# Mutating a nanobody against quinol monooxygenase

The target was a quinol monooxygenase, and its site spanned helix, loop and strand.

Target sequence: MSDSEYALLARFEANEGKEEALAGFLTDALSMAREEPGMTTWFALRFDESSFGIFDTFPDQAGRQAHLEGEIAAALMADEDDLLDGEPTIEEVDVLAAMHSG

The binder was a 121-residue nanobody, which began as: EVQLLESGGGLVQPGGSLRLSCAASGFSFRVFAMSWVRQAPGKGPEWVSGIGGGKGRTYYADSVKGRFTISRDNSKNTLYLQMNSLRAEDTAVYYCARMIGVGDPNDYQYRGQGTLVTVSS

Co-folded model of the target and the binder:
């Protein structure tokens, strides 16, 4: 049974001077991610000083849709003007292959 | 499944107004950035206007600033473009698009079939 067939990739840029605040926000969001039903994996990503992302997986489309309506999305959007430069990009993606060692 | 259905196009005289609508279904409309993209006959696609998810920040191409207004109604899953002071160069097929990134006419995951706007005497 595949429990990671559906994914989201979100990318966003920090406002000038807010890079570490955004990194902290994403680090702190782990506790919300752990409590979210219907989500299999969640990664907060930093690509460089100001570029960040979230990659997460779900066993079905219902979990993916619920995540977009969930607490992490709401919290990030509430601080969007303060933390983010421009609009986030959000991509629904299919997972072609996955492996979990544990 | 994702569906985007544009409507409201038609024939209008220069200086006139039209309001385009895009009915969206099959996804969480309120969180995705949306855009209007147009393609005139024989030309490549041109990004016209965008609106973010969340707080709904709006963005406009220089060619339409002050004349066009983008808006969305998340309770009706509908995107709008109010076009005023229309000019012949606004003649195009207008597409509603769910964007990956705002400002690039090709940076979309889904696009509708389009609605034709013709501005002519």
């Amino acid at each position: 049974m595949s429990d990671s067939e559906y994914a989201l990739l979100a990318r966003f840029e920090a406002n000038e001077g807010k890079e570490e605040a955004l990194a902290g926000f994403l680090t702190d969001a782990l506790s919300m991610a752990r409590e979210e039903p219907g989500m299999t994996t969640w990664f907060a990503l930093r690509f460089d000083e100001s570029s960040f992302g979230i990659f997460d997986t779900f066993p079905d489309q219902a979990g993916r849709q619920a995540h977009l309506e969930g607490e992490i999305a709401a919290a990030l959007m509430a601080d969007e003007d303060d933390l983010l430069d421009g609009e986030p990009t959000i991509e629904e993606v299919d997972v072609l292959a996955a492996m979990h060692s544990g | 499944e994702v569906q985007l259905l544009e409507s409201g196009g038609g024939l209008v005289q220069p200086g006139g107004s039209l309001r385009l609508s895009c009915a969206a279904s099959g996804f969480s409309f309120r969180v995705f950035a949306m855009s209007w993209v147009r393609q005139a006959p024989g030309k490549g696609p041109e990004w016209v206007s965008g609106i973010g998810g969340g707080k709904g920040r709006t963005y406009y191409a220089d060619s339409v600033k002050g004349r066009f207004t983008i808006s969305r109604d998340n309770s009706k899953n509908t995107l709008y473009l109010q076009m005023n002071s229309l000019r012949a160069e606004d003649t195009a097929v207008y597409y509603c698009a769910r964007m990956i990134g705002v400002g690039d006419p090709n940076d979309y995951q889904y696009r509708g079939q389009g609605t034709l706007v013709t501005v002519s005497s």

On the target, the helical part of the site included Gln65, Leu68, Glu69, Ala73, Met77, Ala78, Glu80 and Asp81. A loop supplied Leu84, Gly86, Glu87 and Pro88, and a strand supplied Thr89 through Glu92. Numbering ran sequentially along each chain, with no antibody scheme. Every structure and binding effect described here was computed rather than measured. Each mutant was built on, and compared with, the best design so far, called the incumbent.

## CDR3 beside the loop and strand

With valine 102 to histidine on the binder, predicted affinity decreased relative to the incumbent. Val102 had rested against target Glu87, whereas the mutant could not be placed reliably. A larger, polar ring may have fitted poorly there.

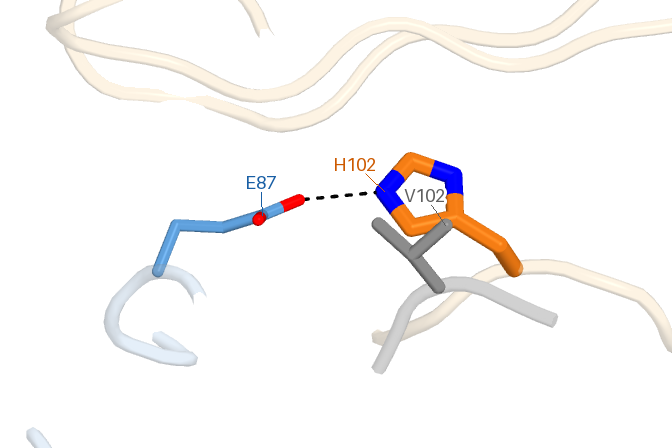
Valine 102 to histidine beside target Glu87, with the old side chain gray, the new one orange and the target blue. Throughout, dashed lines are the polar contacts of just the one model drawn; the text follows the consensus of the predictions, so the two can differ.

Isoleucine 100 to leucine strengthened the predicted interaction, and this mutant became the incumbent. Ile100 had packed against target Glu91, and leucine reached Thr89 as well. Binder Gln109 gained a hydrogen bond to the backbone of target Ile90, while binder Phe32 lost contact with Glu92. Moving the side chain's branch outward probably let it lie better along the strand.

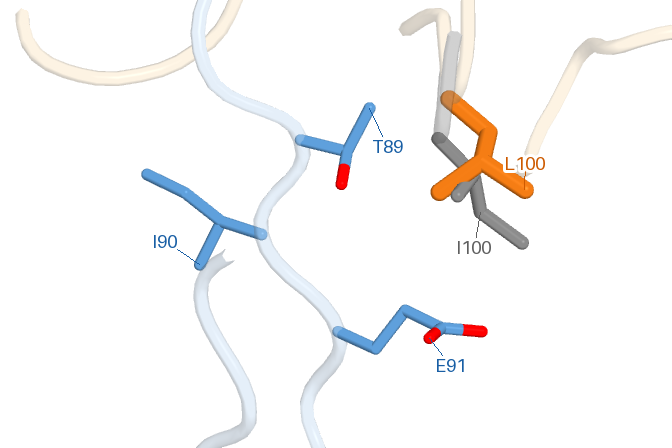
Isoleucine 100 to leucine, with target Thr89, Ile90 and Glu91.

## CDR1 and CDR2 along the helical surface

In comparison to the incumbent, the binder carrying lysine 55 to tryptophan showed a loss of predicted affinity. Lys55 had formed a salt bridge with target Asp81, and had both touched Ala78 and hydrogen-bonded to its backbone. The mutant had no dependable pose, but an uncharged indole could not have kept the salt bridge.

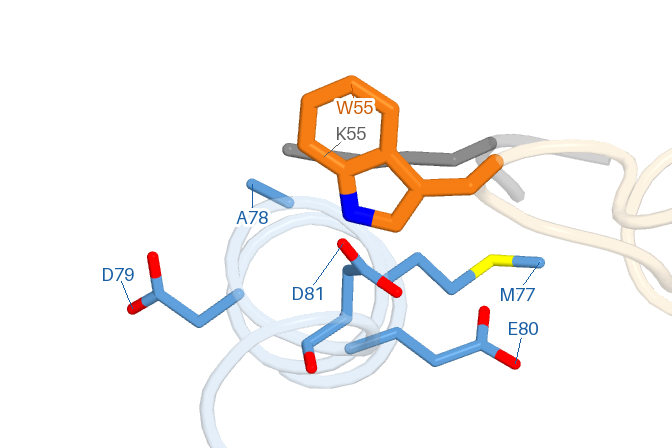
Lysine 55 to tryptophan, with target Met77 through Asp81.

By the model's reckoning, the mutant combining glycine 52 to phenylalanine and lysine 55 to valine was a far weaker binder than the incumbent. Gly52 had only grazed target Glu87, and the new contacts were uncertain. The ring may have crowded that loop, and valine lacked lysine's reach and charge, but the two effects could not be separated.

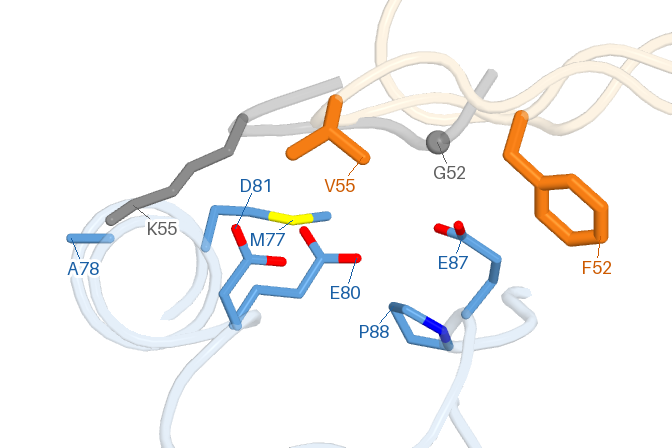
Glycine 52 to phenylalanine and lysine 55 to valine, with target Ala78, Asp81 and Glu87.

Serine 28 to asparagine with valine 31 to methionine, against the incumbent, was predicted to bind far more weakly. Ser28 had touched target Leu68 and hydrogen-bonded to Glu69, while Val31 had lain against Leu68 and Met77. No convincing pose emerged. Both replacements were longer, perhaps too long for so close an approach.

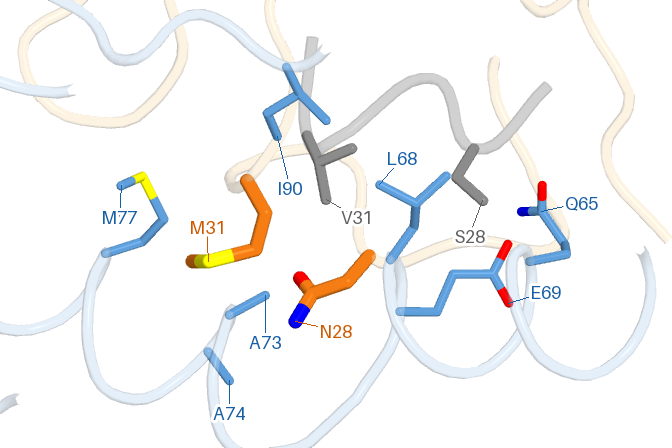
Serine 28 to asparagine and valine 31 to methionine, with target Leu68, Glu69 and Met77.

Modelled binding by the lysine 55 to asparagine mutant trailed that of the incumbent by a wide margin. Its placement was unresolved. Asparagine could still donate hydrogen bonds, so polarity alone seemed unable to replace a long, charged side chain near target Asp81.

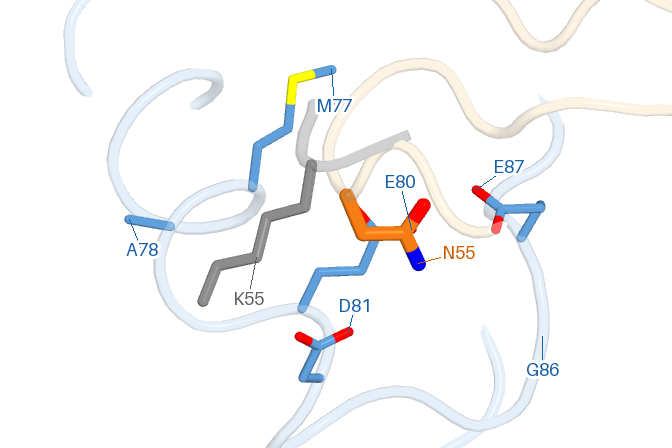
Lysine 55 to asparagine, laid onto the earlier design's pose, with target Ala78, Glu80 and Asp81.

With serine 28 to methionine on the binder, computed affinity fell sharply relative to the incumbent. The hydroxyl that had bonded to target Glu69 was gone, and the mutant found no trustworthy position. A small polar residue apparently suited this spot better than a long hydrophobic one.

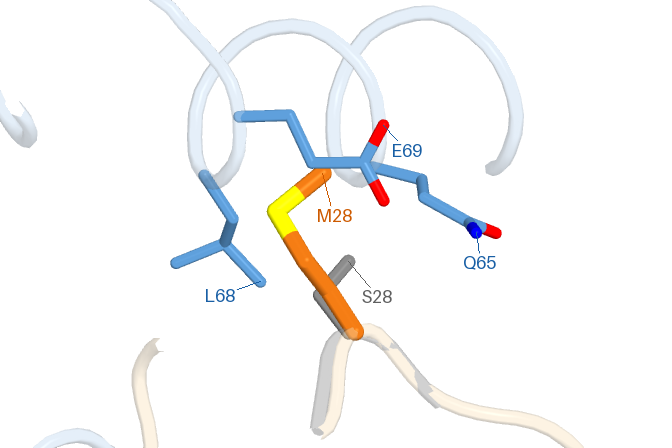
Serine 28 to methionine, laid onto the earlier design's pose, with target Gln65, Leu68 and Glu69.

Valine 31 to tyrosine with glutamine 109 to glutamate greatly weakened the predicted interaction. The new contacts could not be assigned. Tyrosine may have been too bulky for valine's place against target Leu68 and Met77. Glutamate could not donate glutamine's hydrogen bond to the backbone of target Ile90, and it added negative charge near an acidic strand. Either mutation might have been responsible.

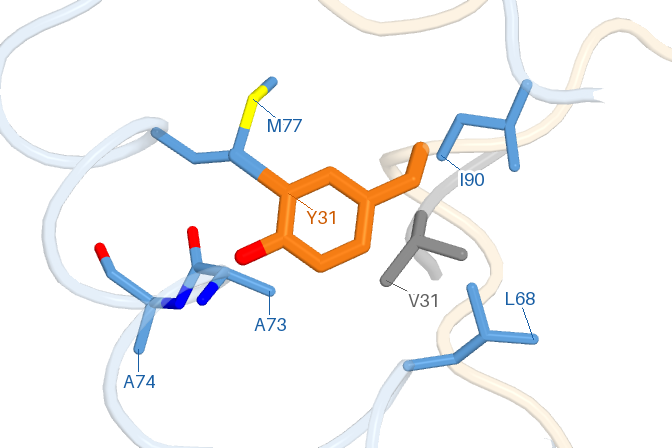
Valine 31 to tyrosine, with target Leu68, Ala73, Met77 and Ile90.

Compared with the incumbent, the binder carrying phenylalanine 32 to arginine and glycine 54 to alanine showed a large loss of predicted affinity. Phe32 had covered target Leu68 and Ile90, while Gly54 had only brushed Met77 and Glu80. Putting a charge on that hydrophobic patch was a plausible cause, though the mutations came together and gave no reliable pose.

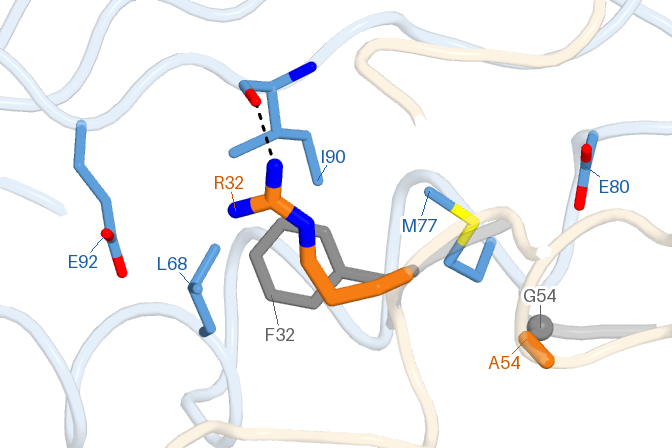
Phenylalanine 32 to arginine and glycine 54 to alanine, with target Leu68, Met77, Glu80 and Ile90.

The model rated glycine 54 to tyrosine with glycine 101 to arginine a far stronger binder than the incumbent, and both mutations were carried forward. Where glycine had hardly made contact, Tyr54 packed against target Ala73 and Met77 and hydrogen-bonded to the backbone of Leu68. Gly101 had made no lasting contact, and Arg101 only grazed target Thr89. Binder Ser28 gained a hydrogen bond to target Gln65. The tyrosine offered the more visible explanation, but arginine's charge might also have helped on this acidic surface, and neither was tested alone.

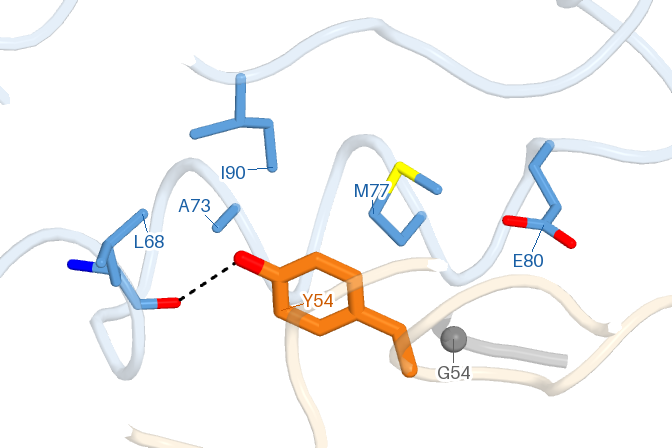
Glycine 54 to tyrosine, with target Leu68, Ala73 and Met77.

Lysine 55 to tryptophan, set against this new incumbent, was about equivalent in predicted binding and was not kept. Lysine's bonds to target Ala78 and Asp81 gave way to packing against Met77, Glu80, Leu84, Gly86 and Glu87, with a hydrogen bond to the Met77 backbone. The binder's backbone at positions 53 to 55 also bonded to Glu87. However, binder Ser28 lost its bond to Gln65, and binder Arg57 lost its bonds to the Leu84 and Gly86 backbone. Gains and losses seemed to cancel. The same mutation had hurt earlier, so its effect evidently depended on the surrounding binder.

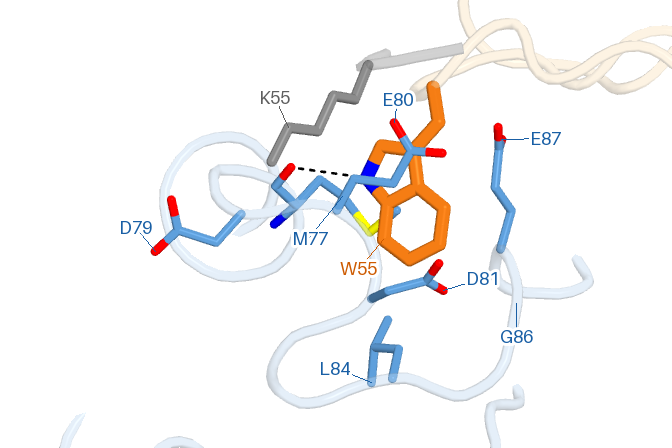
Lysine 55 to tryptophan, with target Met77, Glu80, Leu84, Gly86 and Glu87.

## The hydrophobic patch and its acidic rim

Predicted binding by the mutant with valine 31 to phenylalanine and arginine 98 to asparagine fell far behind that of the incumbent. Phe31 kept valine's contact with target Leu68 and added Glu69, but binder Phe32 lost its hold on Leu68. Arg98 had formed a salt bridge with target Glu92, whereas Asn98 scarcely reached Ile90. New hydrogen bonds to Glu92 from binder Gln109 and Tyr110 apparently did not make up for these losses.

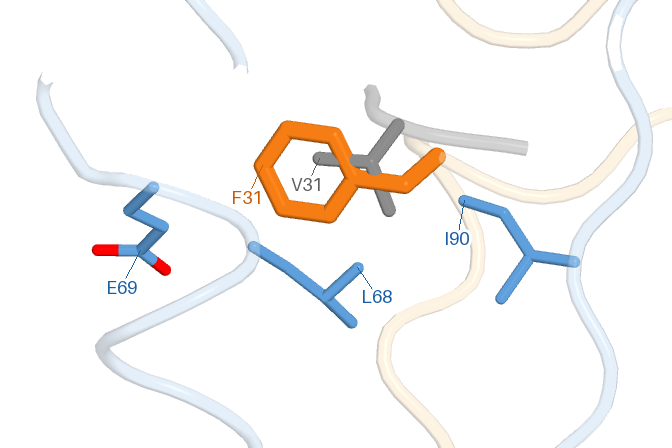
Valine 31 to phenylalanine, with target Leu68, Glu69 and Ile90.

With phenylalanine 32 to tyrosine and tyrosine 54 to isoleucine, modelled affinity dropped steeply relative to the incumbent. In that incumbent, Phe32 had touched target Leu68, Ile90 and Glu92, and Tyr32 kept the hydrophobic contacts while hydrogen-bonding to Glu92. Ile54 retained target Met77 but lost Ala73 and the Leu68 backbone bond. Its shorter reach may have mattered, as may the cost of stripping water from the new hydroxyl on Tyr32.

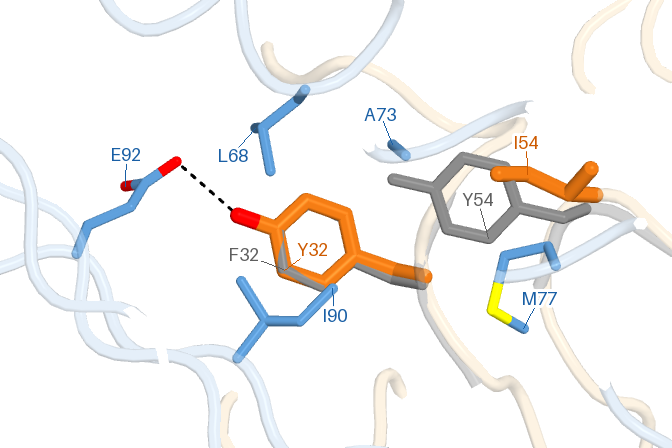
Phenylalanine 32 to tyrosine and tyrosine 54 to isoleucine, with target Leu68, Ala73, Met77, Ile90 and Glu92.

Phenylalanine 32 to tyrosine with glycine 52 to alanine greatly weakened the computed interaction. Tyr32 again bonded to target Glu92, and Ala52 pressed against Glu87, which glycine had only skimmed. Meanwhile binder Arg57 lost its packing and salt bridge with target Glu80 and its bond to the Leu84 backbone. The added methyl may have shifted CDR2, although Tyr32, shared with the previous mutant, was also suspect.

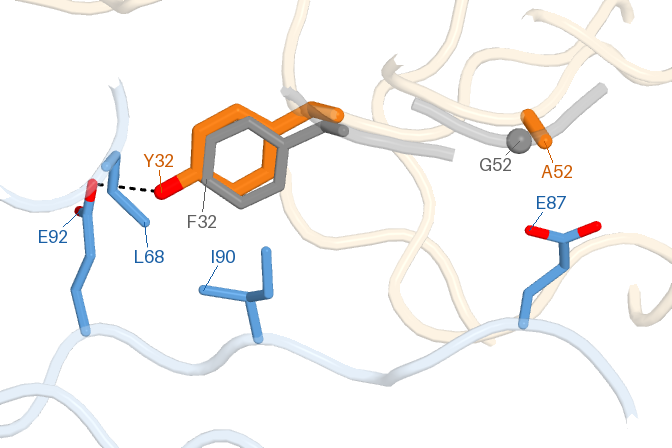
Phenylalanine 32 to tyrosine and glycine 52 to alanine, with target Leu68, Glu87, Ile90 and Glu92.

Relative to the incumbent, the binder carrying serine 28 to threonine and tyrosine 54 to methionine showed a large loss of predicted affinity. Thr28 touched target Leu68 and Glu69 in place of serine's hydrogen bond to Gln65. Met54 lay against target Met77 and Glu80, without tyrosine's Ala73 contact or backbone bond. Binder Lys55 also lost its bonds to Ala78 and Asp81. New contacts from binder Arg30, Val31 and the Lys55 backbone seemed a poor exchange.

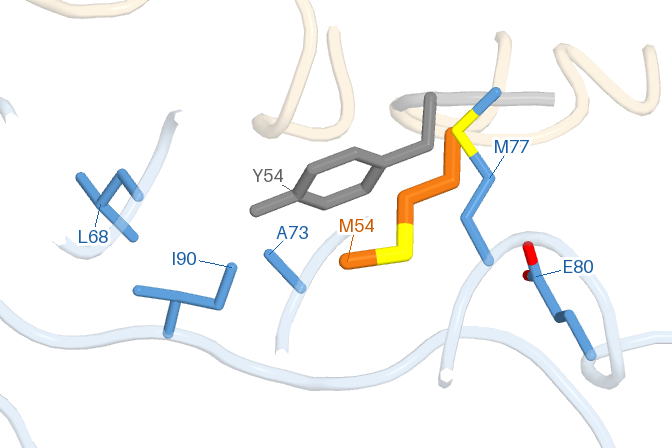
Tyrosine 54 to methionine, with target Leu68, Ala73, Met77 and Glu80.

By the model's estimate, tyrosine 54 to methionine with glycine 56 to lysine gave a far weaker binder than the incumbent. Met54 held only target Met77, and position 56 made no steady contact before or after. Binder Phe32, Lys55 and Arg57 lost contacts with target Leu68, Ala78 and Leu84, respectively. The result fitted a role for the tyrosine, but replacing a flexible glycine could also have strained the loop.

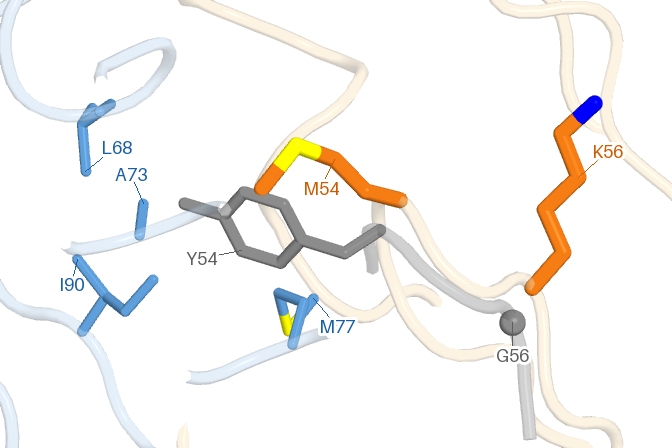
Tyrosine 54 to methionine and glycine 56 to lysine, with target Leu68, Ala73, Met77 and Ile90.

Arginine 30 to lysine with arginine 57 to tyrosine, against the incumbent, was far weaker in predicted binding. Lys30 settled against target Glu69, which Arg30 had barely reached. Arg57 had formed salt bridges with target Glu80, Asp81 and Glu87 and had bonded to the backbone of Leu84 and Gly86, whereas Tyr57 offered only a hydrogen bond to Asp81. Binder Ser28 and Lys55 also lost hydrogen bonds. Removing the charge from this acidic cluster seemed the likelier cause, though that mutation was not isolated.

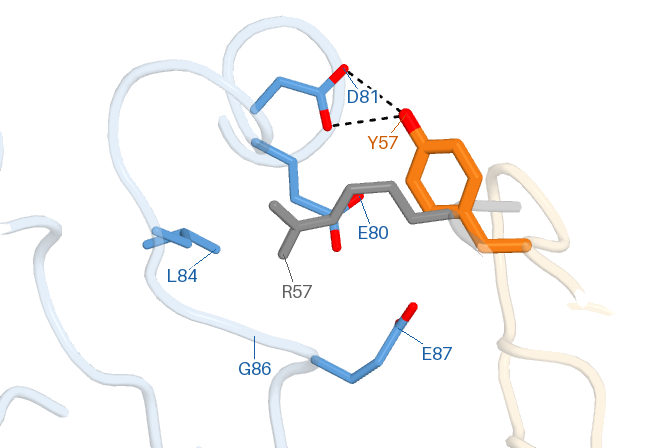
Arginine 57 to tyrosine, with target Glu80, Asp81, Leu84, Gly86 and Glu87.

## The interface as a whole

The best design carried isoleucine 100 to leucine, glycine 54 to tyrosine and glycine 101 to arginine. It was predicted to bind far better than the starting nanobody, with moderate confidence in its modelled interface.

Final sequence: EVQLLESGGGLVQPGGSLRLSCAASGFSFRVFAMSWVRQAPGKGPEWVSGIGGYKGRTYYADSVKGRFTISRDNSKNTLYLQMNSLRAEDTAVYYCARMLRVGDPNDYQYRGQGTLVTVSS

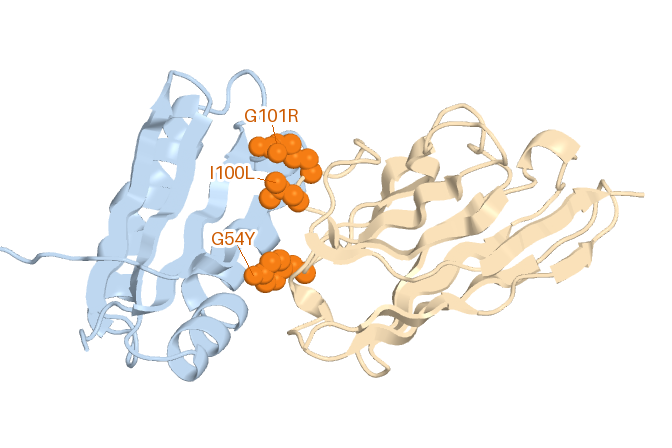
The final complex, with the target pale blue, the binder pale orange and the side chains that differ from the start as orange spheres.

The predictions favored a binder that covered the target's hydrophobic patch and met its acidic rim with positive charge. On the patch, that meant compact Val31, aromatic Phe32 and Tyr54, whose ring and hydroxyl both found partners, although its gain came jointly with Arg101. On the rim, it meant Lys55 and Arg57 near target Glu80, Asp81 and Glu87, and Arg98 at target Glu92. Small, polar Ser28 suited the helical edge, while Leu100 and a hydrogen bond donor at 109 suited the strand.

The predictions disfavored methionine at binder position 28, histidine at 102 and asparagine at 55, where tryptophan was tolerated only once Tyr54 and Arg101 were present. Less certainly, because the evidence came from paired mutations, they argued against bulk at 31 or 52, added polarity at 32, an acid at 109, aliphatic replacements for Tyr54, and removing the charge at 57 or 98.